Notes on a Minibinder for a Bacterial Inorganic Diphosphatase

The target is an inorganic diphosphatase from the bacterium Plesiocystis pacifica, an enzyme that splits pyrophosphate into two phosphates. The chain used here may be a single domain of it.

Target sequence: MRVEVPRGSFVKRRPDGSVDFVSPLPSPFDYGSIEDTLAPDGDPMDALILGRQRLVVGARVEVEVWGRVDMLDAGVPDPKCVCTIRGGGPPGERDWRRVWAFFARYVRLKSALNWVRGAARPTRLLGVTRHPRR

The binder is a minibinder of 91 residues, built mostly from helices.

Starting design: MARYNLTPKQRIFLKLNIKRALEAVGLAPAMEGISPFDDLEGIDPENMNIKDYTDDEEARDELLAIVADVTIEAIALAKAGDRERLRELLA

Structure prediction before any mutation:
């Protein structure tokens, strides 16, 4: 996984370090993409990393996938992998509650923004799924 | 904002989030003449991190929840043209 947004930040950066966009809500998780994966939009899958680690933009870390956030953004699927750093162990119940609480609010905020933009299709959280360990 | 127990620094953080959200959807004019955004002068949003406003993960989650809820309210008020309520929210 490559880190694009360090936790607590608003700013997603491109590989060259330039600003890609500034989010209207800070991410409570380290966020980025899993290289060599394919999301519905043709880009690598988005991922968040749980834990208290300090990661920087451009850091490449090995992760384990424990689940998935499924949401719609104006009708478009926008899934996210829920990860930990390899060897960090499985997420606890508090971690899963934090993931749910954040995305529930994030989706409400995106829904409000999309509503102002005139979007006819829904923006909503479909669910947070825990995967069996492989 | 007076409804929430926020430090002055946390109020600035919230105002920046609201400003960016309204700018993103073309509602920035709703803020003209109604907000003490003067407190934002010299603040670079690209260098902000919520960790600088709280040390505790639980407190960060609480601040994030407030920021999200108030920003959603601000979007609705700005869209409705309710400048009086928006001013009260940002006061």

All structures here are computed models, and the effect of each sequence change is inferred from a structure predictor's score for the interface, not measured.

The site on the target has three parts. One is an oily helical surface made by Leu109, Ala112, Leu113, Trp115 and Val116. The second is a loop region with Phe10, Pro24, Leu25, Pro26 and Pro28, backed by Phe102. The third is a crowd of arginines, among them Arg7, Arg52, Arg94, Arg98, Arg105 and Arg108. In the starting model, the binder's first helix lies near Phe10 and Leu113, its loop around residues 45 to 51 runs past Gly8 and Val11, and its fourth helix carries acids toward the arginines and oily residues toward the rest. Each candidate below replaces a few binder residues in the current lead, which at first is the starting design.

The first candidate makes three replacements: lysine 15 to isoleucine in helix 1, lysine 51 to arginine in the loop, and leucine 64 to isoleucine in helix 4. Neither lysine has a steady partner on the target, while Leu64 packs against the target's Leu25, Pro26, Pro28 and Phe102. The candidate is superior by the score and becomes the current lead. Ile64 keeps all those partners except Leu25, Ile15 touches nothing, and Arg51 sits near the target's Arg54, a like charge. These contacts do not explain the gain.

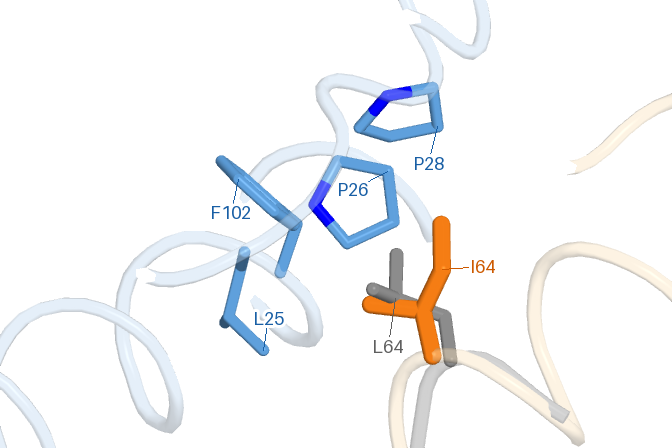
Leucine 64 to isoleucine, with the old side chain in gray, the new one in orange and the target's Leu25, Pro26, Pro28 and Phe102 in blue. Throughout, dashed lines are the polar contacts of just the one model drawn; the text counts only contacts that most of the models share.

The next candidate changes arginine 51 to asparagine and aspartate 61 to arginine. In the lead, Arg51 lies near the like-charged Arg54, and Asp61, in helix 4, forms a salt bridge with the target's Arg98. The pair is predicted to be harmless, no better and no worse, so the lead stays. Asn51 now hydrogen-bonds to the backbone of Arg7. Arg61 rests on Arg98 despite the like charge, while the binder's Glu58 gains a salt bridge to that same arginine, which perhaps offsets the lost acid.

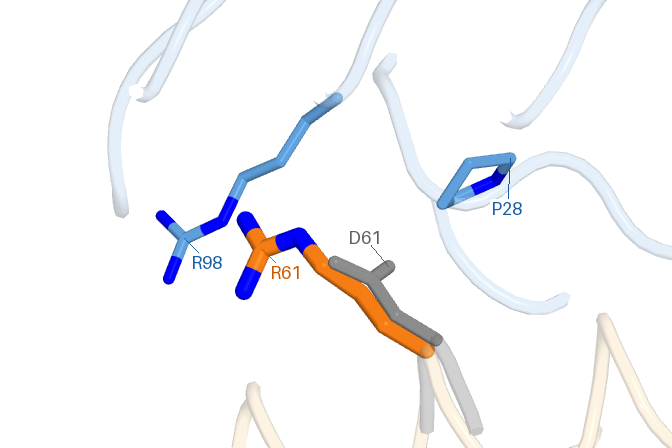
Aspartate 61 to arginine, beside the target's Pro28 and Arg98.

Now leucine 27 becomes isoleucine and arginine 51 becomes histidine. Leu27, in the short helix 2, packs on the target's Val116, and Arg51 is still near Arg54. Computed binding stays level, and the lead is unchanged. Ile27 keeps its hold on Val116, as might be expected of an oily residue of the same size, and His51 packs against Arg7 and Arg54.

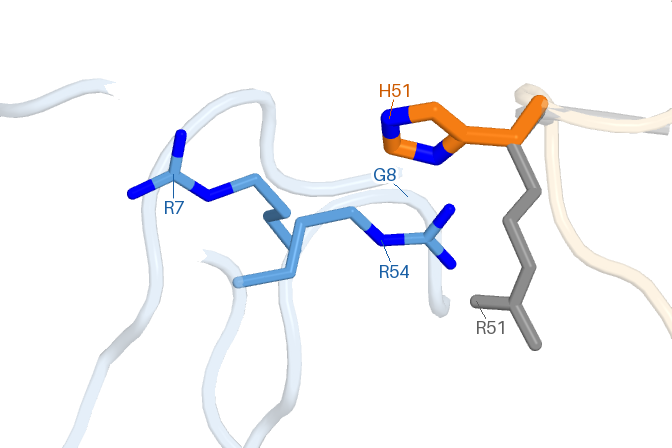
Arginine 51 to histidine, near the target's Arg7, Gly8 and Arg54.

Another candidate replaces leucine 27 with serine and alanine 65 with valine. Leu27 packs on Val116; Ala65, in helix 4, lies against the target's Arg105. This one is inferior by the score and is set aside. Val65 keeps its contact with Arg105, but Ser27 has no steady partner, and the hydrogen bond from the binder's Asn17 to the backbone of Pro24 is lost. A small polar serine is probably a poor match for Val116, though the two replacements are not separated.

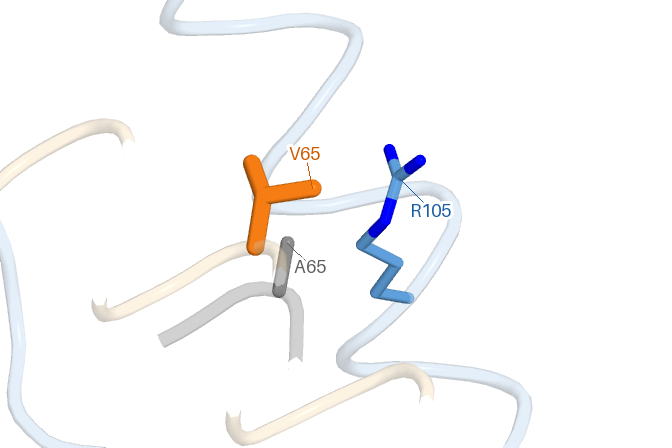
Alanine 65 to valine, against the target's Arg105.

The following candidate changes alanine 21 to lysine and lysine 79 to valine. Ala21, in helix 1, only grazes Leu113, while Lys79, toward the end of helix 4, lies along Trp115 and Val116. The score barely moves, so the lead is kept. Lys21 packs on Pro24 and Leu113 and hydrogen-bonds to the backbone of Pro24, but Asn17 loses its bond to that backbone and Arg20 loses its bond to the backbone of Ser23. Val79 still packs on Trp115. The new contacts seem to replace old ones rather than add to them.

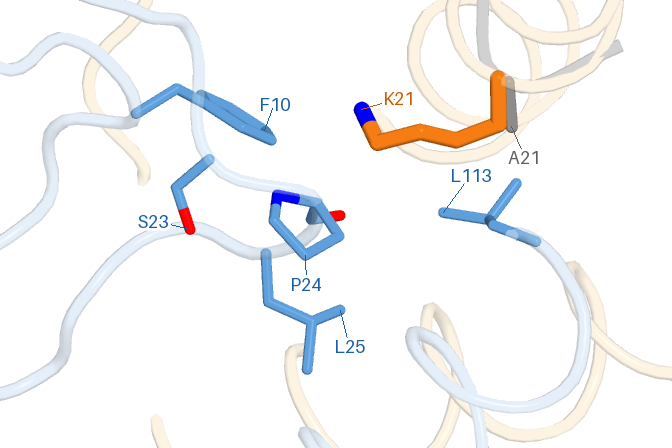
Alanine 21 to lysine, with the target's Phe10, Ser23, Pro24, Leu25 and Leu113.

Next come asparagine 17 to aspartate and aspartate 61 to asparagine. Asn17, in helix 1, hydrogen-bonds to the backbone of Pro24, and Asp61 pairs with Arg98. Computed binding goes down, and the lead stands. Asp17 merely brushes Phe10, Pro24 and Leu25, and Asn61 does little more with Pro28 and Arg98. Asparagine has no charge to offer an arginine, which may contribute, but both positions lose contact and the blame cannot be divided.

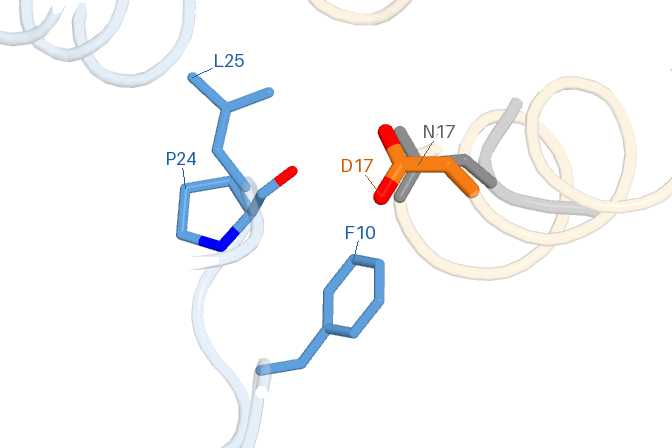
Asparagine 17 to aspartate, near the target's Phe10, Pro24 and Leu25.

Three acidic-side and loop positions change together in the next candidate: proline 45 to valine, glutamate 46 to aspartate, and aspartate 69 to glutamate. Pro45 grazes Val11 and Val22. Glu46 packs on Val11 and Val19 and forms a salt bridge with Arg13, while Asp69, in helix 4, pairs with Arg105. The set is predicted to be harmless, leaving the lead in place. Val45 only grazes Phe10, Asp46 keeps Val11 alone, and Glu69 pairs with Arg108 instead. Keeping an acid at 69 likely preserves the attraction to nearby arginines.

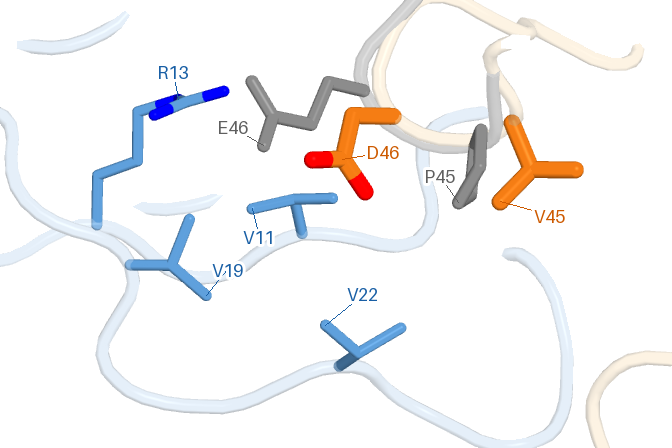
Proline 45 to valine and glutamate 46 to aspartate, beside the target's Val11, Arg13, Val19 and Val22.

Another trio follows: leucine 27 to valine, glutamate 57 to aspartate, and alanine 65 to glycine. Leu27 covers Val116, Ala65 packs on Arg105, and Glu57, in helix 4, bridges Arg94 and Arg98. By the score the result is inferior, and the lead does not change. Val27 and Gly65 now barely meet their partners, and Asp57 pairs with Arg7 and Arg52 instead. All three new side chains are smaller, so reduced reach is a plausible shared cause.

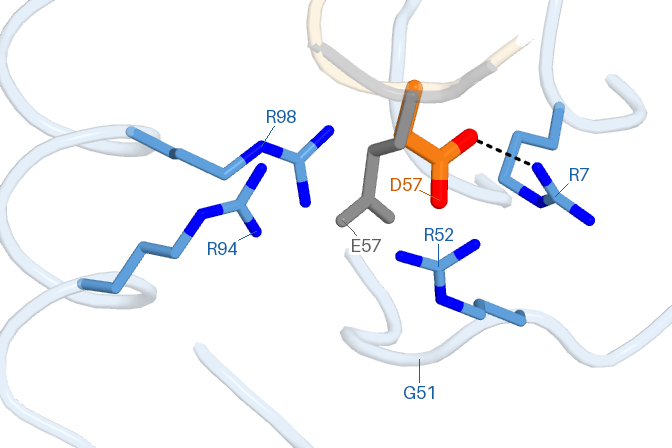
Glutamate 57 to aspartate, among the target's Arg7, Gly51, Arg52, Arg94 and Arg98.

The next candidate has proline 45 to threonine, glutamate 46 to aspartate, and threonine 71 to leucine. Pro45 is again a light contact with Val11 and Val22, Glu46 holds Val11, Val19 and Arg13, and Thr71 packs on Leu109 from helix 4. No real change is predicted, and the lead carries on. Thr45 has no steady partner, Asp46 keeps only Val11, and Leu71 still packs on Leu109. Asn17 trades its hydrogen bond at Pro24 for packing on Phe10. Leucine is oilier than threonine, yet it finds no additional partner here.

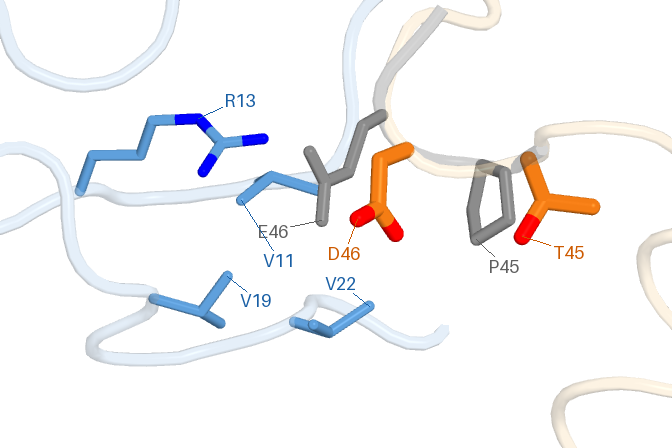
Proline 45 to threonine and glutamate 46 to aspartate, with the target's Val11, Arg13, Val19 and Val22.

Now leucine 27 becomes isoleucine, asparagine 49 becomes histidine, and isoleucine 75 becomes tyrosine. Leu27 packs on Val116. Asn49, in the loop, hydrogen-bonds to the backbone of Arg7 and packs on Gly8, and Ile75, in helix 4, packs on Ala112 and Leu113. The combination is predicted to be harmful, so it is dropped. Yet Tyr75 touches more than before, adding Leu109 and Val116, and His49 keeps its contacts and adds Ser9. Ile27 now only grazes Val116, and Glu57 loses its salt bridge with Arg94. Tyrosine's bulk may disturb its surroundings, but the contacts do not settle it.

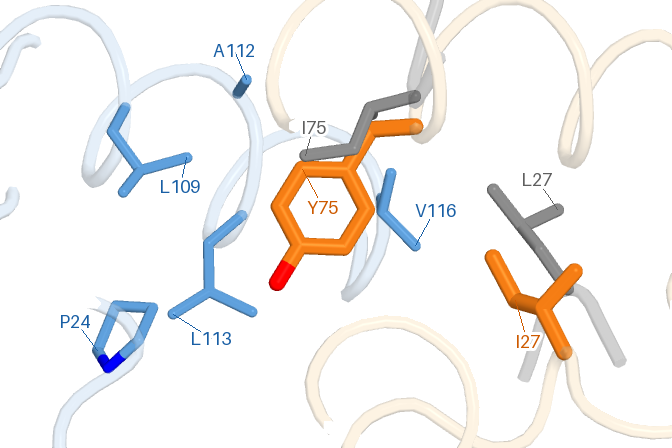
Leucine 27 to isoleucine and isoleucine 75 to tyrosine, near the target's Pro24, Leu109, Ala112, Leu113 and Val116.

A further candidate changes leucine 27 to tyrosine, methionine 48 to isoleucine, and glutamate 57 to glutamine. Leu27 lies on Val116, Met48 packs on Phe10 from the loop, and Glu57 bridges Arg94 and Arg98. Computed binding goes down, and the lead survives. Tyr27 and Ile48 keep their partners. Gln57 still rests on Arg98 but has no salt bridge, since glutamine is neutral; that lost charge is a reasonable suspect, though not an isolated one.

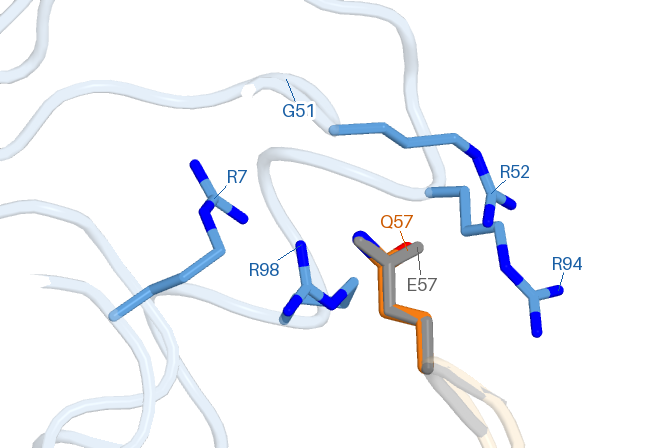
Glutamate 57 to glutamine, with the target's Arg7, Gly51, Arg52, Arg94 and Arg98.

Two helix 1 positions change next: arginine 20 to isoleucine and valine 25 to methionine. Arg20 packs on Phe10 and Val22 and hydrogen-bonds to the backbone of Ser23; Val25 packs on Leu113, Val116 and Arg117. The drop is large: the pair is far inferior by the score, and the lead remains. Ile20 keeps the oily contacts but cannot make the hydrogen bond, and Met25 loses Arg117. The binder's Ile50 and Ile64 also come away from Pro26. Losing arginine's polar group probably matters, but the share due to each replacement is unknown.

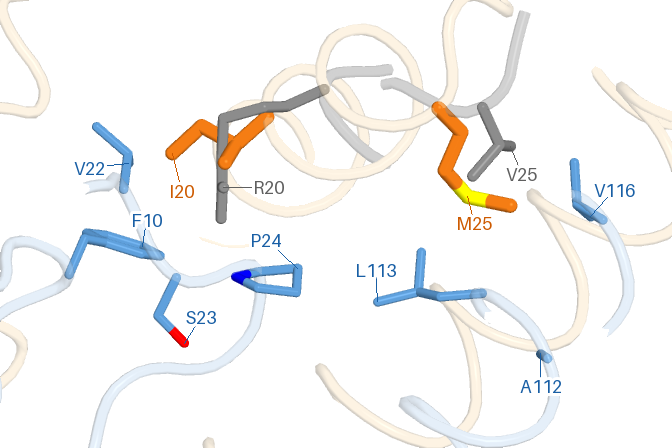
Arginine 20 to isoleucine and valine 25 to methionine, near the target's Phe10, Val22, Ser23, Pro24, Ala112, Leu113 and Val116.

The next candidate pairs leucine 16 to phenylalanine with proline 45 to valine. Leu16, in helix 1, has no steady partner, and Pro45 only skims Val11 and Val22. This pair is predicted to be helpful and becomes the current lead. Val45 now packs on Phe10 and Val22, an oily match that may account for part of the gain. Phe16 touches nothing steadily, so its role is unclear. Elsewhere, Asn17 moves from the Pro24 backbone to Phe10, and Ile64 picks up Leu25.

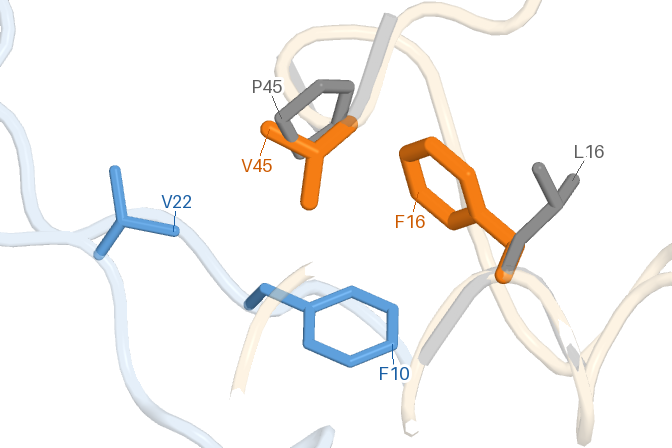
Leucine 16 to phenylalanine and proline 45 to valine, with the target's Phe10 and Val22.

On this new lead, leucine 14 becomes valine, alanine 21 becomes serine, and aspartate 55 becomes proline. Leu14 and Asp55 have no steady contact, and Ala21 just grazes Leu113. The score is essentially flat, and the lead stays. Ser21 brushes Pro24 and Leu113, and the other two still touch nothing. Small effects are unsurprising where so little contact is at stake.

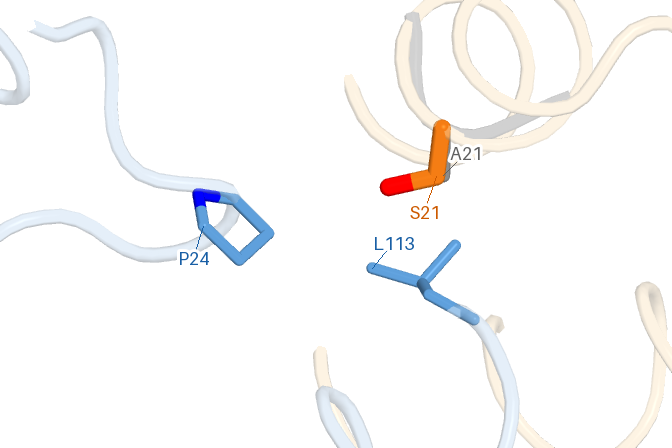
Alanine 21 to serine, beside the target's Pro24 and Leu113.

Then asparagine 17 changes to glutamine and isoleucine 64 to methionine. Asn17 now packs on Phe10, and Ile64 packs on Leu25, Pro26, Pro28 and Phe102. The candidate is inferior by the score, and the lead holds. Gln17 hydrogen-bonds to the backbone of Pro24, while Met64 loses Pro28. Val45 also loses both Phe10 and Val22, a loss of oily contact that may explain some of the decline.

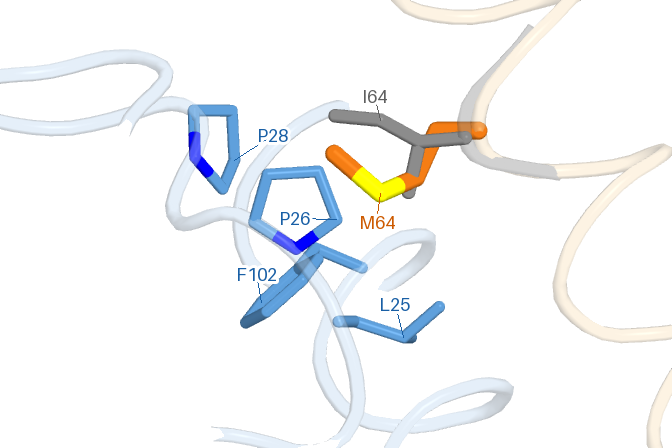
Isoleucine 64 to methionine, near the target's Leu25, Pro26, Pro28 and Phe102.

Another candidate changes lysine 19 to tyrosine, methionine 48 to valine, and glutamate 58 to aspartate. Lys19, in helix 1, has no steady partner, Met48 packs on Phe10, and Glu58, in helix 4, grazes Arg94. Computed binding neither rises nor falls appreciably, so the lead is retained. Val48 still packs on Phe10, Asp58 forms a salt bridge with Arg94, and Tyr19 stays free. Val45 loses Val22 and Ile64 loses Leu25, so gains and losses may cancel.

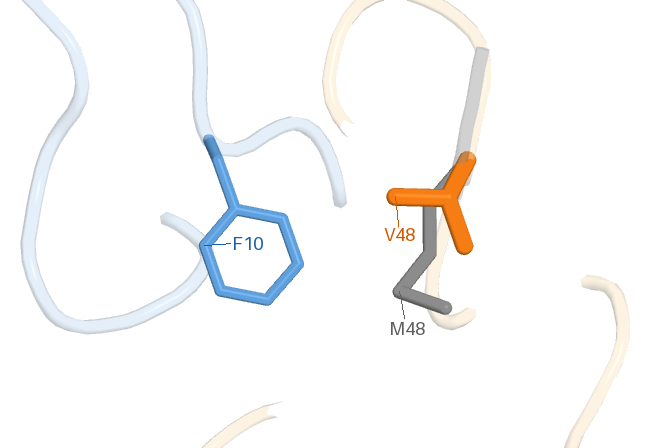
Methionine 48 to valine, against the target's Phe10.

The best design overall is therefore the current lead, with isoleucine 15, phenylalanine 16, valine 45, arginine 51 and isoleucine 64. It is superior to the starting design by the score, and its predicted interface is confident.

Final design: MARYNLTPKQRIFLIFNIKRALEAVGLAPAMEGISPFDDLEGIDVENMNIRDYTDDEEARDELIAIVADVTIEAIALAKAGDRERLRELLA

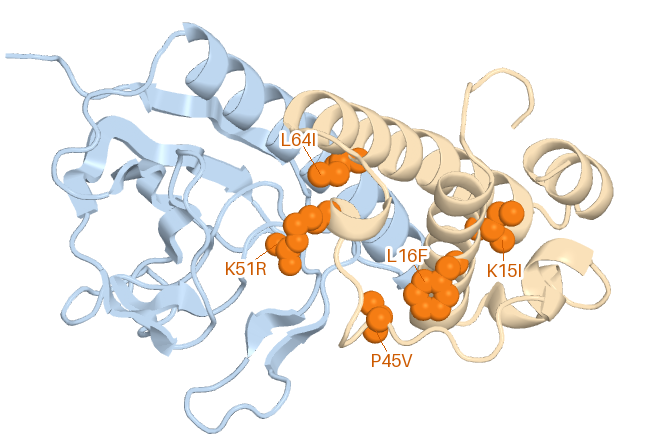
The whole final complex, with the target in pale blue, the binder in pale orange and the side chains that differ from the start as orange spheres.

What does this target want from a binder? The predictions favor acids facing its arginines. Glu57 is best left as glutamate: the shorter aspartate and the neutral glutamine both appear in inferior candidates, though always beside a change at 27. Asp69 tolerates glutamate, which keeps the charge. Asp61 is less clear, since asparagine appears in an inferior candidate but arginine in a harmless one.

Oily side chains suit the oily patches. At 27, facing Val116, leucine remains the safest choice; isoleucine is harmless in one candidate, and serine, valine and tyrosine appear only in inferior ones. At 64, isoleucine sits well among Leu25, Pro26, Pro28 and Phe102, while methionine comes with a loss. Valine at 45 is worthwhile when it truly packs on Phe10 and Val22, and merely harmless when it does not. Ile75 is best not enlarged to tyrosine, on the evidence of one mixed candidate.

Helix 1 deserves the most caution. Arg20, which combines oily packing with a hydrogen bond, and Val25 should be kept, because changing them together brings the largest predicted loss. Asn17 also seems worth keeping, as both aspartate and glutamine accompany losses. Positions with little contact, such as 14, 19, 21 and 55, look freer to vary. Most replacements were tried in company, so these are leanings, not rules, and extra contacts alone do not promise a better score.